User: The target is 1,2-dihydroxy-3-keto-5-methylthiopentene dioxygenase from Marasmiaceae.

Target sequence: MRVYYCNADSDKAAPATRPVSPETLSALGLELWSRDVDDYQFMLRQAATERGFPANAVLEIFDFTLAGCHGNQTEYERTRRRFGERFAHPEDVVACVVSGEILIDFEDPLAKDASNVIRTFLTPGDLLAVPAGTIQQVFPDGNNKMAFIMNGEPGLKEIRGKQLENHPVRKNLLSNIGLE

Starting minibinder: MSEVPAGISPEQLAAIERYIEEHYDPDDEIEVDFDPDEDDPDDFDEVIVRRRTKDGIHYISFTRDEVEELAQ

Predicted structure:
């Protein structure tokens, strides 16, 4: 796992020389930790329970792999395009990298320079808890699978497009972190 | 299937269904959803094909232009 600031307008990743403080992550409600990938089901269920998710919340796997597209490069690129655009989840999510690698970029609304994002480089066994309304972009490596539990109904849901900043879930997050 | 917008033609819908039949296992659970256009709620911005397999969930999207290409 690597967590660092990068420039959103950079044409390539900046070196991992700009660390993100634990206080910044805590202020945004972002939690990141690592365990043995073989324990991911237990770890995710424990994380969901600790956060008050319903006892019947469903663990699912999101398959970002090219193999999951049956090698169809066009289909794979469409999926990458969709998740590489800015989005937020309407509910809290806990997730774990099961296979492959993934970059997840989080917007830092507390930062004075809005061009800076928090980049997370995640490998198998890395876990995250992401609050509802957190704006992110996702860049999987073609072998990535993500196990996840949503705080609510099954299925990965996204808020996207021009209404993202004005969505009630986004506004609630900004209020909770002191910005509204 | 979620609410079908009036702005999708029968030919466009048939093209999505044909894509599903040609590319996916009939035993997969498949759901088709529509992201509405922000300016016209009767139209769509993207079509989302959600596929649940024994190995996990896949999403694929088609923009309006990509749906038109499939219907050609």
């Amino acid at each position: 796992m690597r967590v660092y600031y990068c420039n959103a307008d950079s044409d390539k990743a900046a070196p991992a020389t700009r660390p993100v403080s634990p206080e910044t992550l805590s202020a945004l409600g972002l939690e990141l930790w690592s365990r043995d990938v073989d324990d991911y089901q237990f770890m995710l269920r424990q994380a969901a329970t600790e956060r008050g998710f319903p006892a019947n919340a469903v663990l699912e796997i999101f398959d970002f792999t090219l193999a999951g597209c049956h090698g169809n490069q066009t289909e794979y690129e469409r999926t990458r395009r969709r998740f590489g655009e800015r989005f937020a989840h309407p509910e809290d999510v806990v997730a774990c990298v099961v296979s492959g690698e993934i970059l997840i970029d989080f917007e830092d609304p507390l930062a004075k320079d809005a061009s800076n994002v928090i980049r997370t480089f995640l490998t198998p066994g890395d876990l995250l808890a992401v609050p509802a309304g957190t704006i992110q972009q996702v860049f999987p490596d073609g072998n990535n699978k993500m196990a996840f539990i949503m705080n609510g109904e099954p299925g990965l849901k996204e808020i996207r497009g021009k209404q993202l900043e004005n969505h009630p879930v986004r506004k609630n997050l900004l209020s909770n972190i002191g910005l509204e | 299937m979620s609410e079908v917008p009036a702005g999708i033609s029968p030919e466009q819908l048939a093209a999505i269904e044909r894509y599903i039949e040609e590319h996916y296992d009939p035993d997969d659970e498949i759901e088709v959803d529509f992201d509405p256009d922000e300016d016209d709620p009767d139209d769509f911005d993207e079509v989302i094909v959600r596929r649940r397999t024994k190995d996990g969930i896949h999403y694929i999207s088609f923009t309006r232009d990509e749906v038109e290409e499939l219907a050609q």

Expert: Every structure and binding outcome here is predicted, and none is measured.

User: If we introduce S61E, should we expect the binder to improve?

Expert: No, expect a decline. S61, on the binder's third strand, hydrogen-bonds to target R81 through both backbone and side chain. Glutamate trades those bonds for a salt bridge with target R82 and approaches target E158. The lost bonds and like-charge repulsion probably outweigh the bridge.

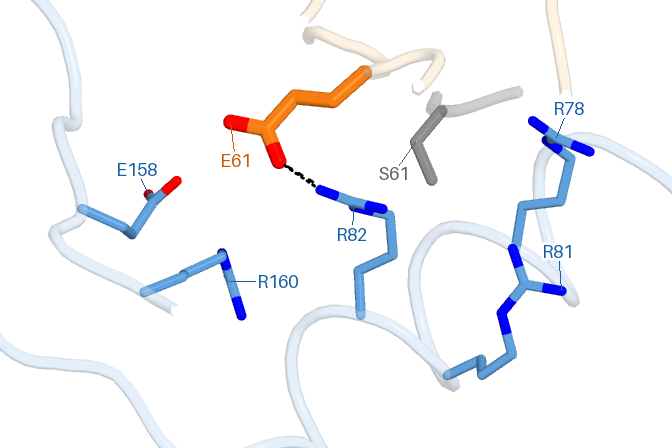
S61E near target R81, R82 and E158, with the old side chain gray, the new one orange and target residues blue. Only one of the repeated predictions is pictured each time, with dashes for its possible hydrogen bonds; the text follows the consensus of the predictions, so the two can differ.

User: Can the E38R variant out-bind the incumbent?

Expert: No, it is predicted to fall short. This binder loop residue still rests against target K162 but loses its hydrogen bond to that backbone. A positive charge beside lysine is probably also unfavorable.

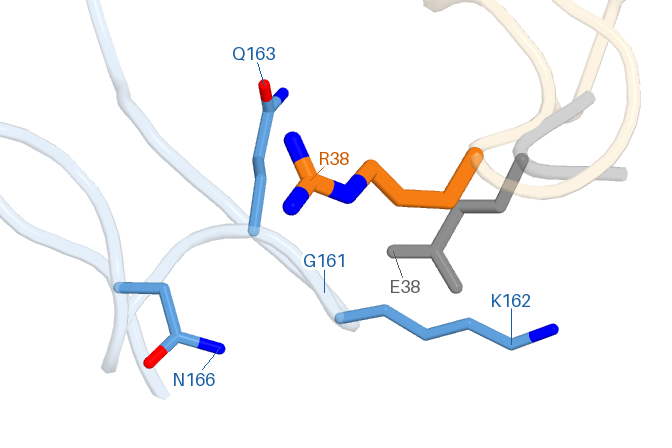
E38R beside target G161, K162 and Q163.

User: Could you check whether Y19A gives the target a stronger partner?

Expert: The prediction is a far weaker one. Y19, on the binder's first helix, hydrogen-bonds to target E75. Alanine lacks both ring and hydroxyl, and no reliable bound arrangement emerges.

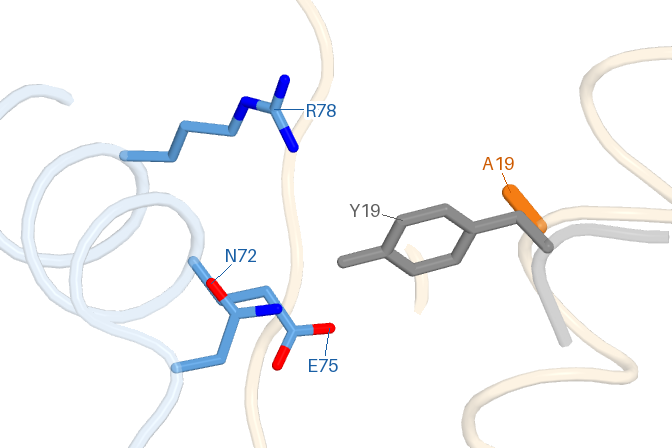
Y19A with target N72, E75 and R78.

User: Should we expect I60W to improve the binder?

Expert: No, expect a steep decline. I60, on the binder's third strand, sits against target E75 and R78. With tryptophan the binder cannot be placed confidently, which suggests too little room for the ring.

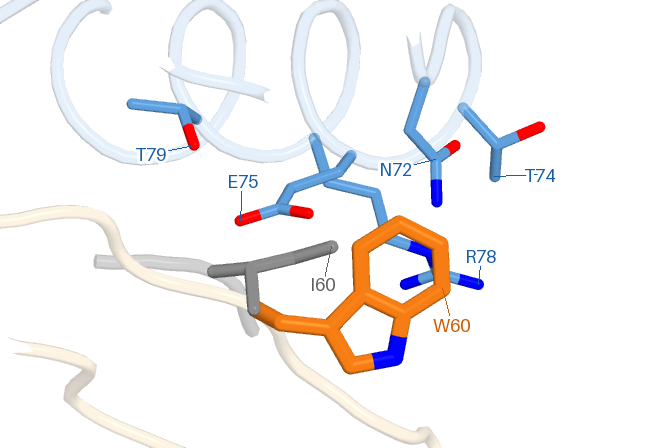
I60W with target E75, R78 and T79.

User: Can I60V out-bind the incumbent?

Expert: Yes, it is predicted to, and the change is kept. Valine touches the same target residues, E75 and R78, with one carbon fewer. Taken with the tryptophan result, this suggests that a compact side chain fits best against the target helix.

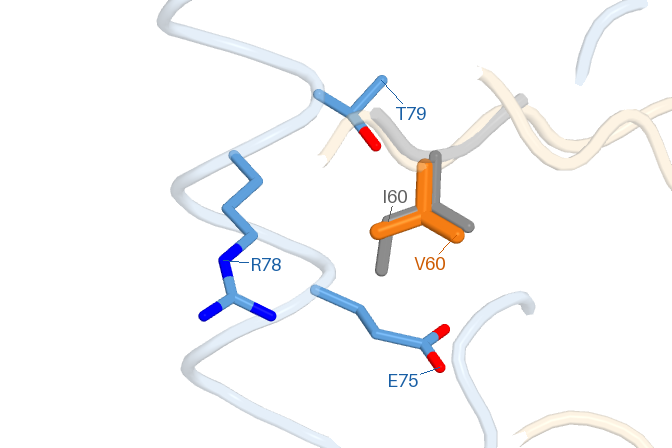
I60V beside target E75, R78 and T79.

User: Does E38D make a stronger partner than the I60V incumbent?

Expert: No, about an equivalent one in the predictions, so E38 stays. In this incumbent it only leans on target K162. Aspartate keeps the charge, adding contact with target G161 and a hydrogen bond to the K162 backbone, without evident benefit.

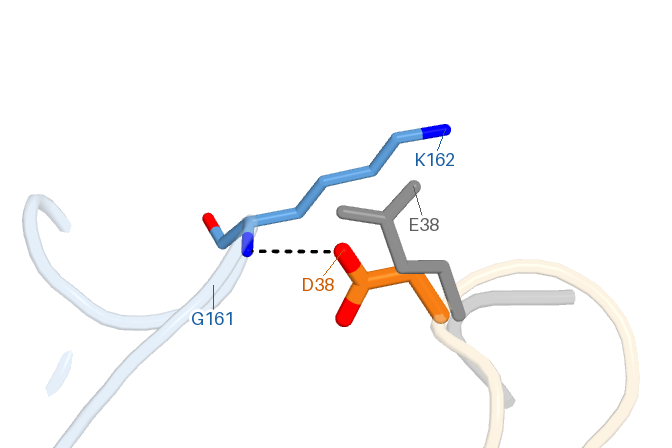
E38D beside target G161 and K162.

User: If the next step introduces Y19R, should we expect improvement?

Expert: No, expect a large decline. Tyrosine lies against target E75 and hydrogen-bonds to it. Arginine forms a salt bridge there instead, while binder S61 loses its backbone bond to target R81. As with alanine, the missing ring and hydroxyl seem to matter.

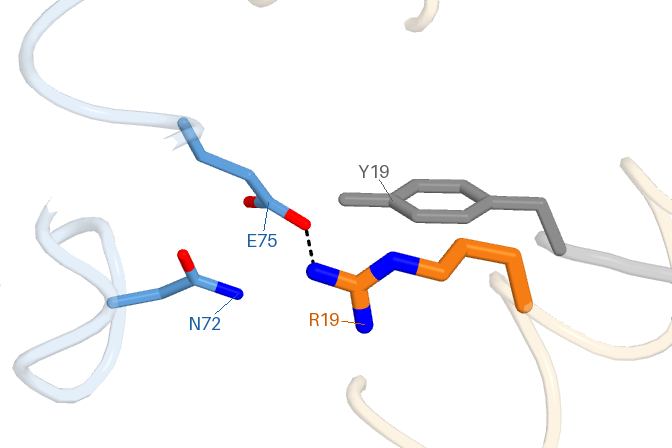
Y19R near target N72 and E75.

User: Can R50H out-bind the incumbent?

Expert: No, a tie is predicted, and R50 stays. It sits on the binder's second strand near the like-charged target R82. Histidine removes that pairing but makes no lasting target contact, so the repulsion may cost little.

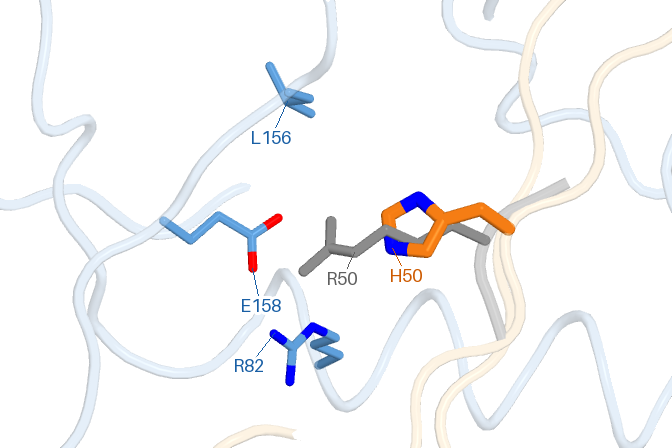
R50H with target R82, L156 and E158.

User: Could you check whether E38Y makes a stronger partner?

Expert: It makes a weaker one, as modelled. Tyrosine lies against target K162 and Q163, but binder S61 loses its backbone bond to target R81. Together with arginine and aspartate, this suggests that the loop position prefers an acid near the lysine.

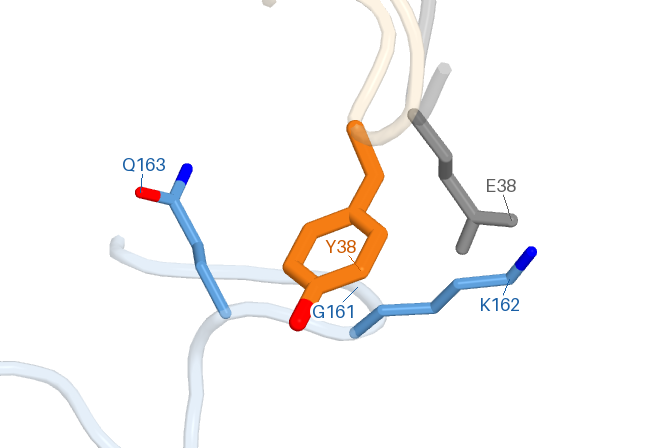
E38Y beside target G161, K162 and Q163.

User: If we introduce D39E, should the binder improve?

Expert: No, expect no meaningful change, so D39 stays. This binder loop residue only grazes target K162, whereas the longer glutamate forms a salt bridge with it. Competition from water may leave that bridge worth little.

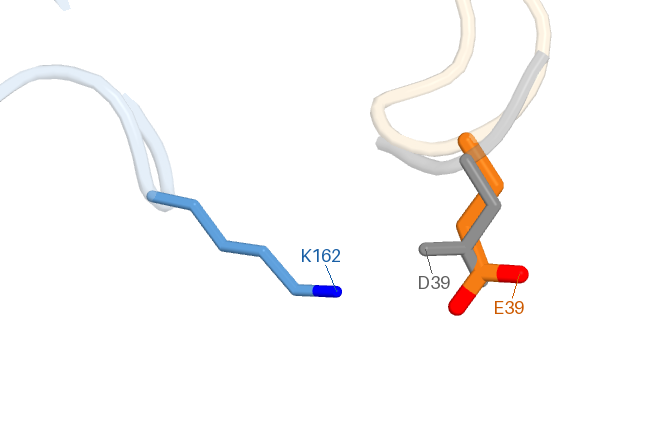
D39E beside target K162.

User: Can the binder's F62T variant out-bind the incumbent?

Expert: No, it is predicted to fall far short. Binder F62, on the third strand, rests against target R78. Threonine leaves the complex uncertain, perhaps because it cannot replace the broad aromatic surface against the arginine.

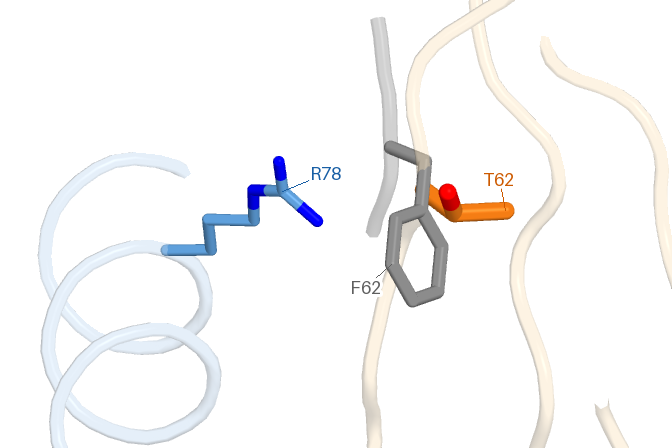
Binder F62T with target R78.

User: Does I48V give the target a stronger partner?

Expert: Yes, a stronger one is predicted, and I48V joins I60V in the incumbent. On the binder's second strand, both isoleucine and valine touch target R82. The smaller side chain may fit more easily, but the contacts do not explain the gain.

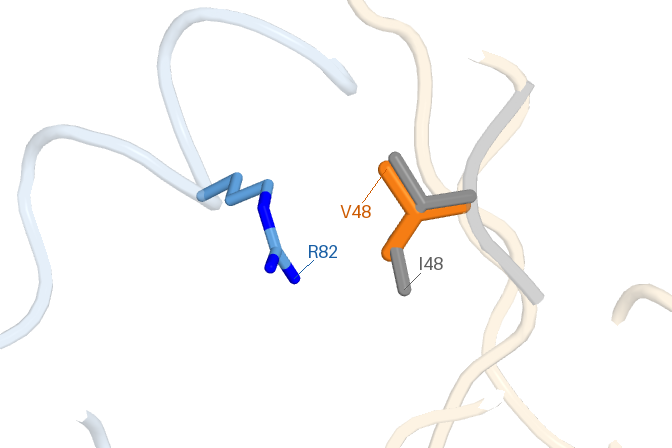
I48V beside target R82.

User: Should we expect improvement from V48Q?

Expert: No, expect a sharp decline. Glutamine leaves target R82 to hydrogen-bond with target E158, which binder Y59 now also engages. Binder D35 loses its salt bridge to R82, and binder E38 loses its contact with target G161 and its bond to the K162 backbone. A small nonpolar residue seems to support this neighborhood better.

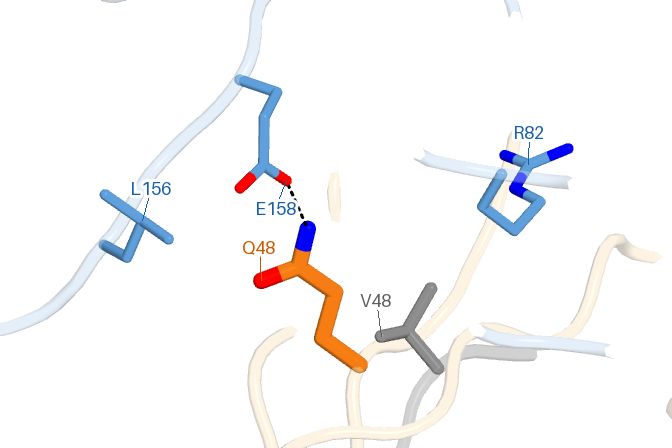
V48Q with target R82, L156 and E158.

User: Can Y59M out-bind the incumbent?

Expert: Yes, in the predictions it can, and it is carried forward. Y59, on the binder's third strand, contacts target F62, F83 and L156 and hydrogen-bonds to the L156 backbone. Methionine gives up L156, keeps both phenylalanines and the backbone bond to target T79, and adds contact with target R82.

Elsewhere, binder H58 loses a bond to the target D63 backbone, and binder S61 stops touching R82. A flexible, nonpolar chain may fit the aromatic patch well enough to offset these losses.

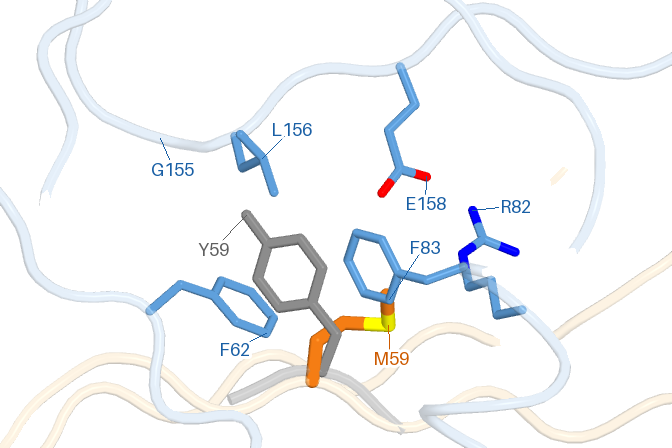
Y59M among target F62, R82, F83 and L156.

User: Could you check whether D35F makes a stronger partner?

Expert: A weaker one is expected. D35, on the binder's first strand, forms a salt bridge with target R82, which phenylalanine hardly reaches. Binder M59 also loses contact with R82, so the acid may help position that arginine. Binder E46 no longer sits near the like-charged target E85, but this apparently does not compensate.

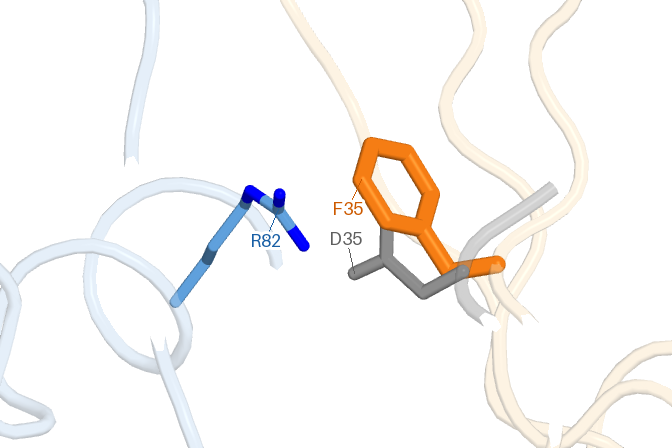
D35F beside target R82.

User: If we introduce E38D into this incumbent, should we expect improvement?

Expert: No, again expect no meaningful change, and E38 stays. Both acids touch target K162 and hydrogen-bond to its backbone, although aspartate drops the contact with target G161. Charge seems more important here than length.

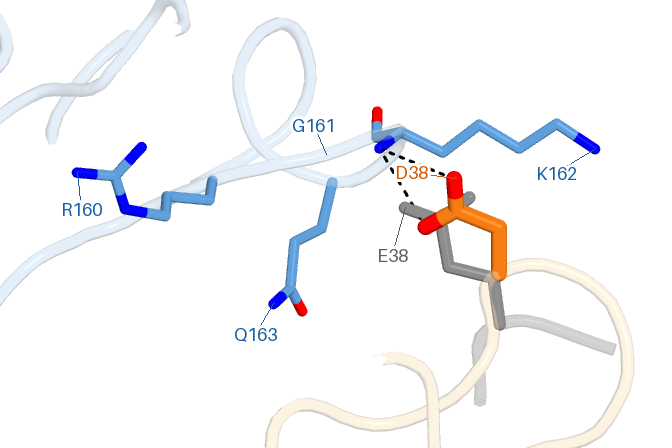
E38D with target R160, G161, K162 and Q163.

User: Can E66R out-bind the incumbent?

Expert: No, its predicted binding falls far short. E66, on the binder's second helix, lies against target R78 and forms salt bridges with R78 and R81. The variant has no dependable binding position, plausibly because arginine turns that attraction into repulsion.

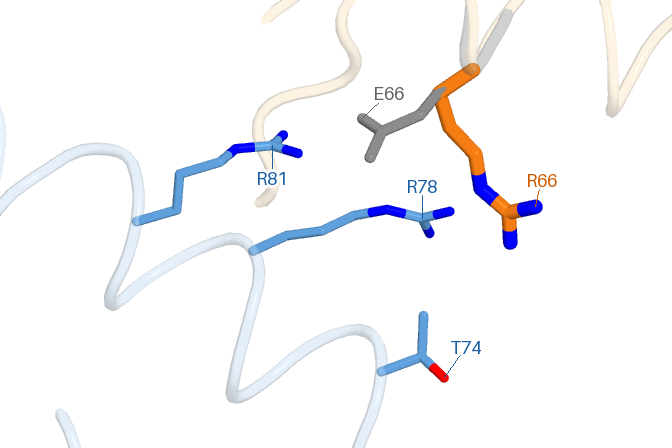
E66R laid onto the incumbent's pose, with target T74, R78 and R81.

User: Does Y24N give the target a stronger partner?

Expert: No, a much weaker one is predicted. Y24, in a binder loop, rests against target E75 and hydrogen-bonds to it, while asparagine holds no stable target contact. Binder S61 also loses its backbone bond to target R81. Binder Y19 settles against E75, and binder E31 and R50 gain salt bridges with target K157 and E158 respectively, but these apparently cannot replace the tyrosine.

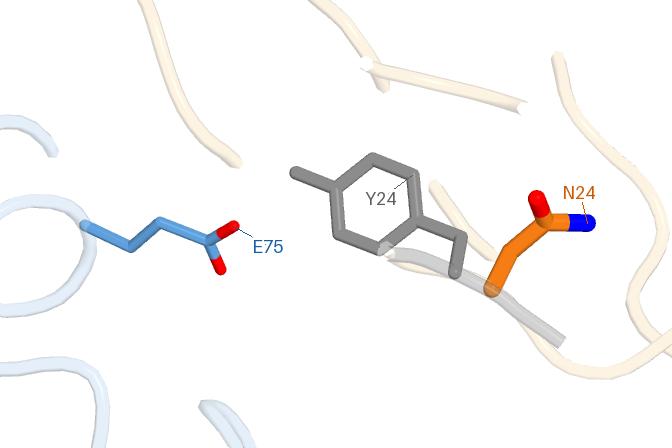
Y24N near target E75.

User: Which design is best overall?

Expert: The one carrying I48V, Y59M and I60V, which is predicted to bind far better than the start, with a confidently modelled interface.

Final sequence: MSEVPAGISPEQLAAIERYIEEHYDPDDEIEVDFDPDEDDPDDFDEVVVRRRTKDGIHMVSFTRDEVEELAQ

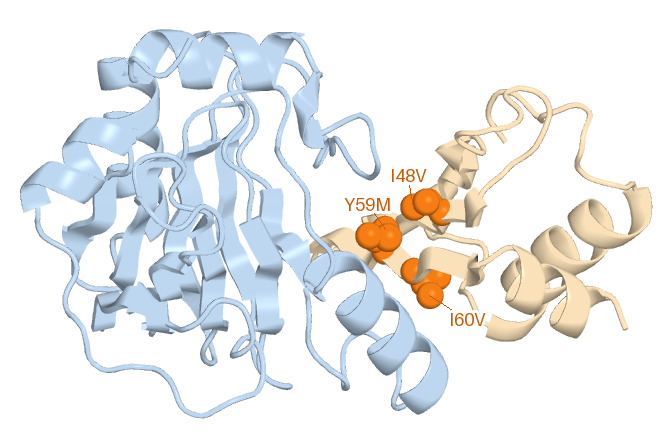
The final complex, with the target pale blue, the binder pale orange and the I48V, Y59M and I60V side chains as orange spheres.

User: What does this target want from a binder?

Expert: The predictions favor an interface built around the binder's third strand. There, I57 pairs backbones with target I61 and D63, and H58 contacts target D63 and G68, though no step tests either position. Methionine is favored at 59 against target F62 and F83, and compact valines at 60 and neighboring-strand position 48.

Along the target helix, they favor binder tyrosines 19 and 24 for E75, an aromatic ring at 62 for R78, serine at 61 for R81, an acid at 66 for R78 and R81, and another at 35 for R82. Either acid suits binder position 38 beside target K162.

They disfavor bulk at 60, glutamine at 48, glutamate at 61, and losing those aromatics or acids. An extra salt bridge is no assurance of better predicted binding, especially when it displaces existing hydrogen bonds.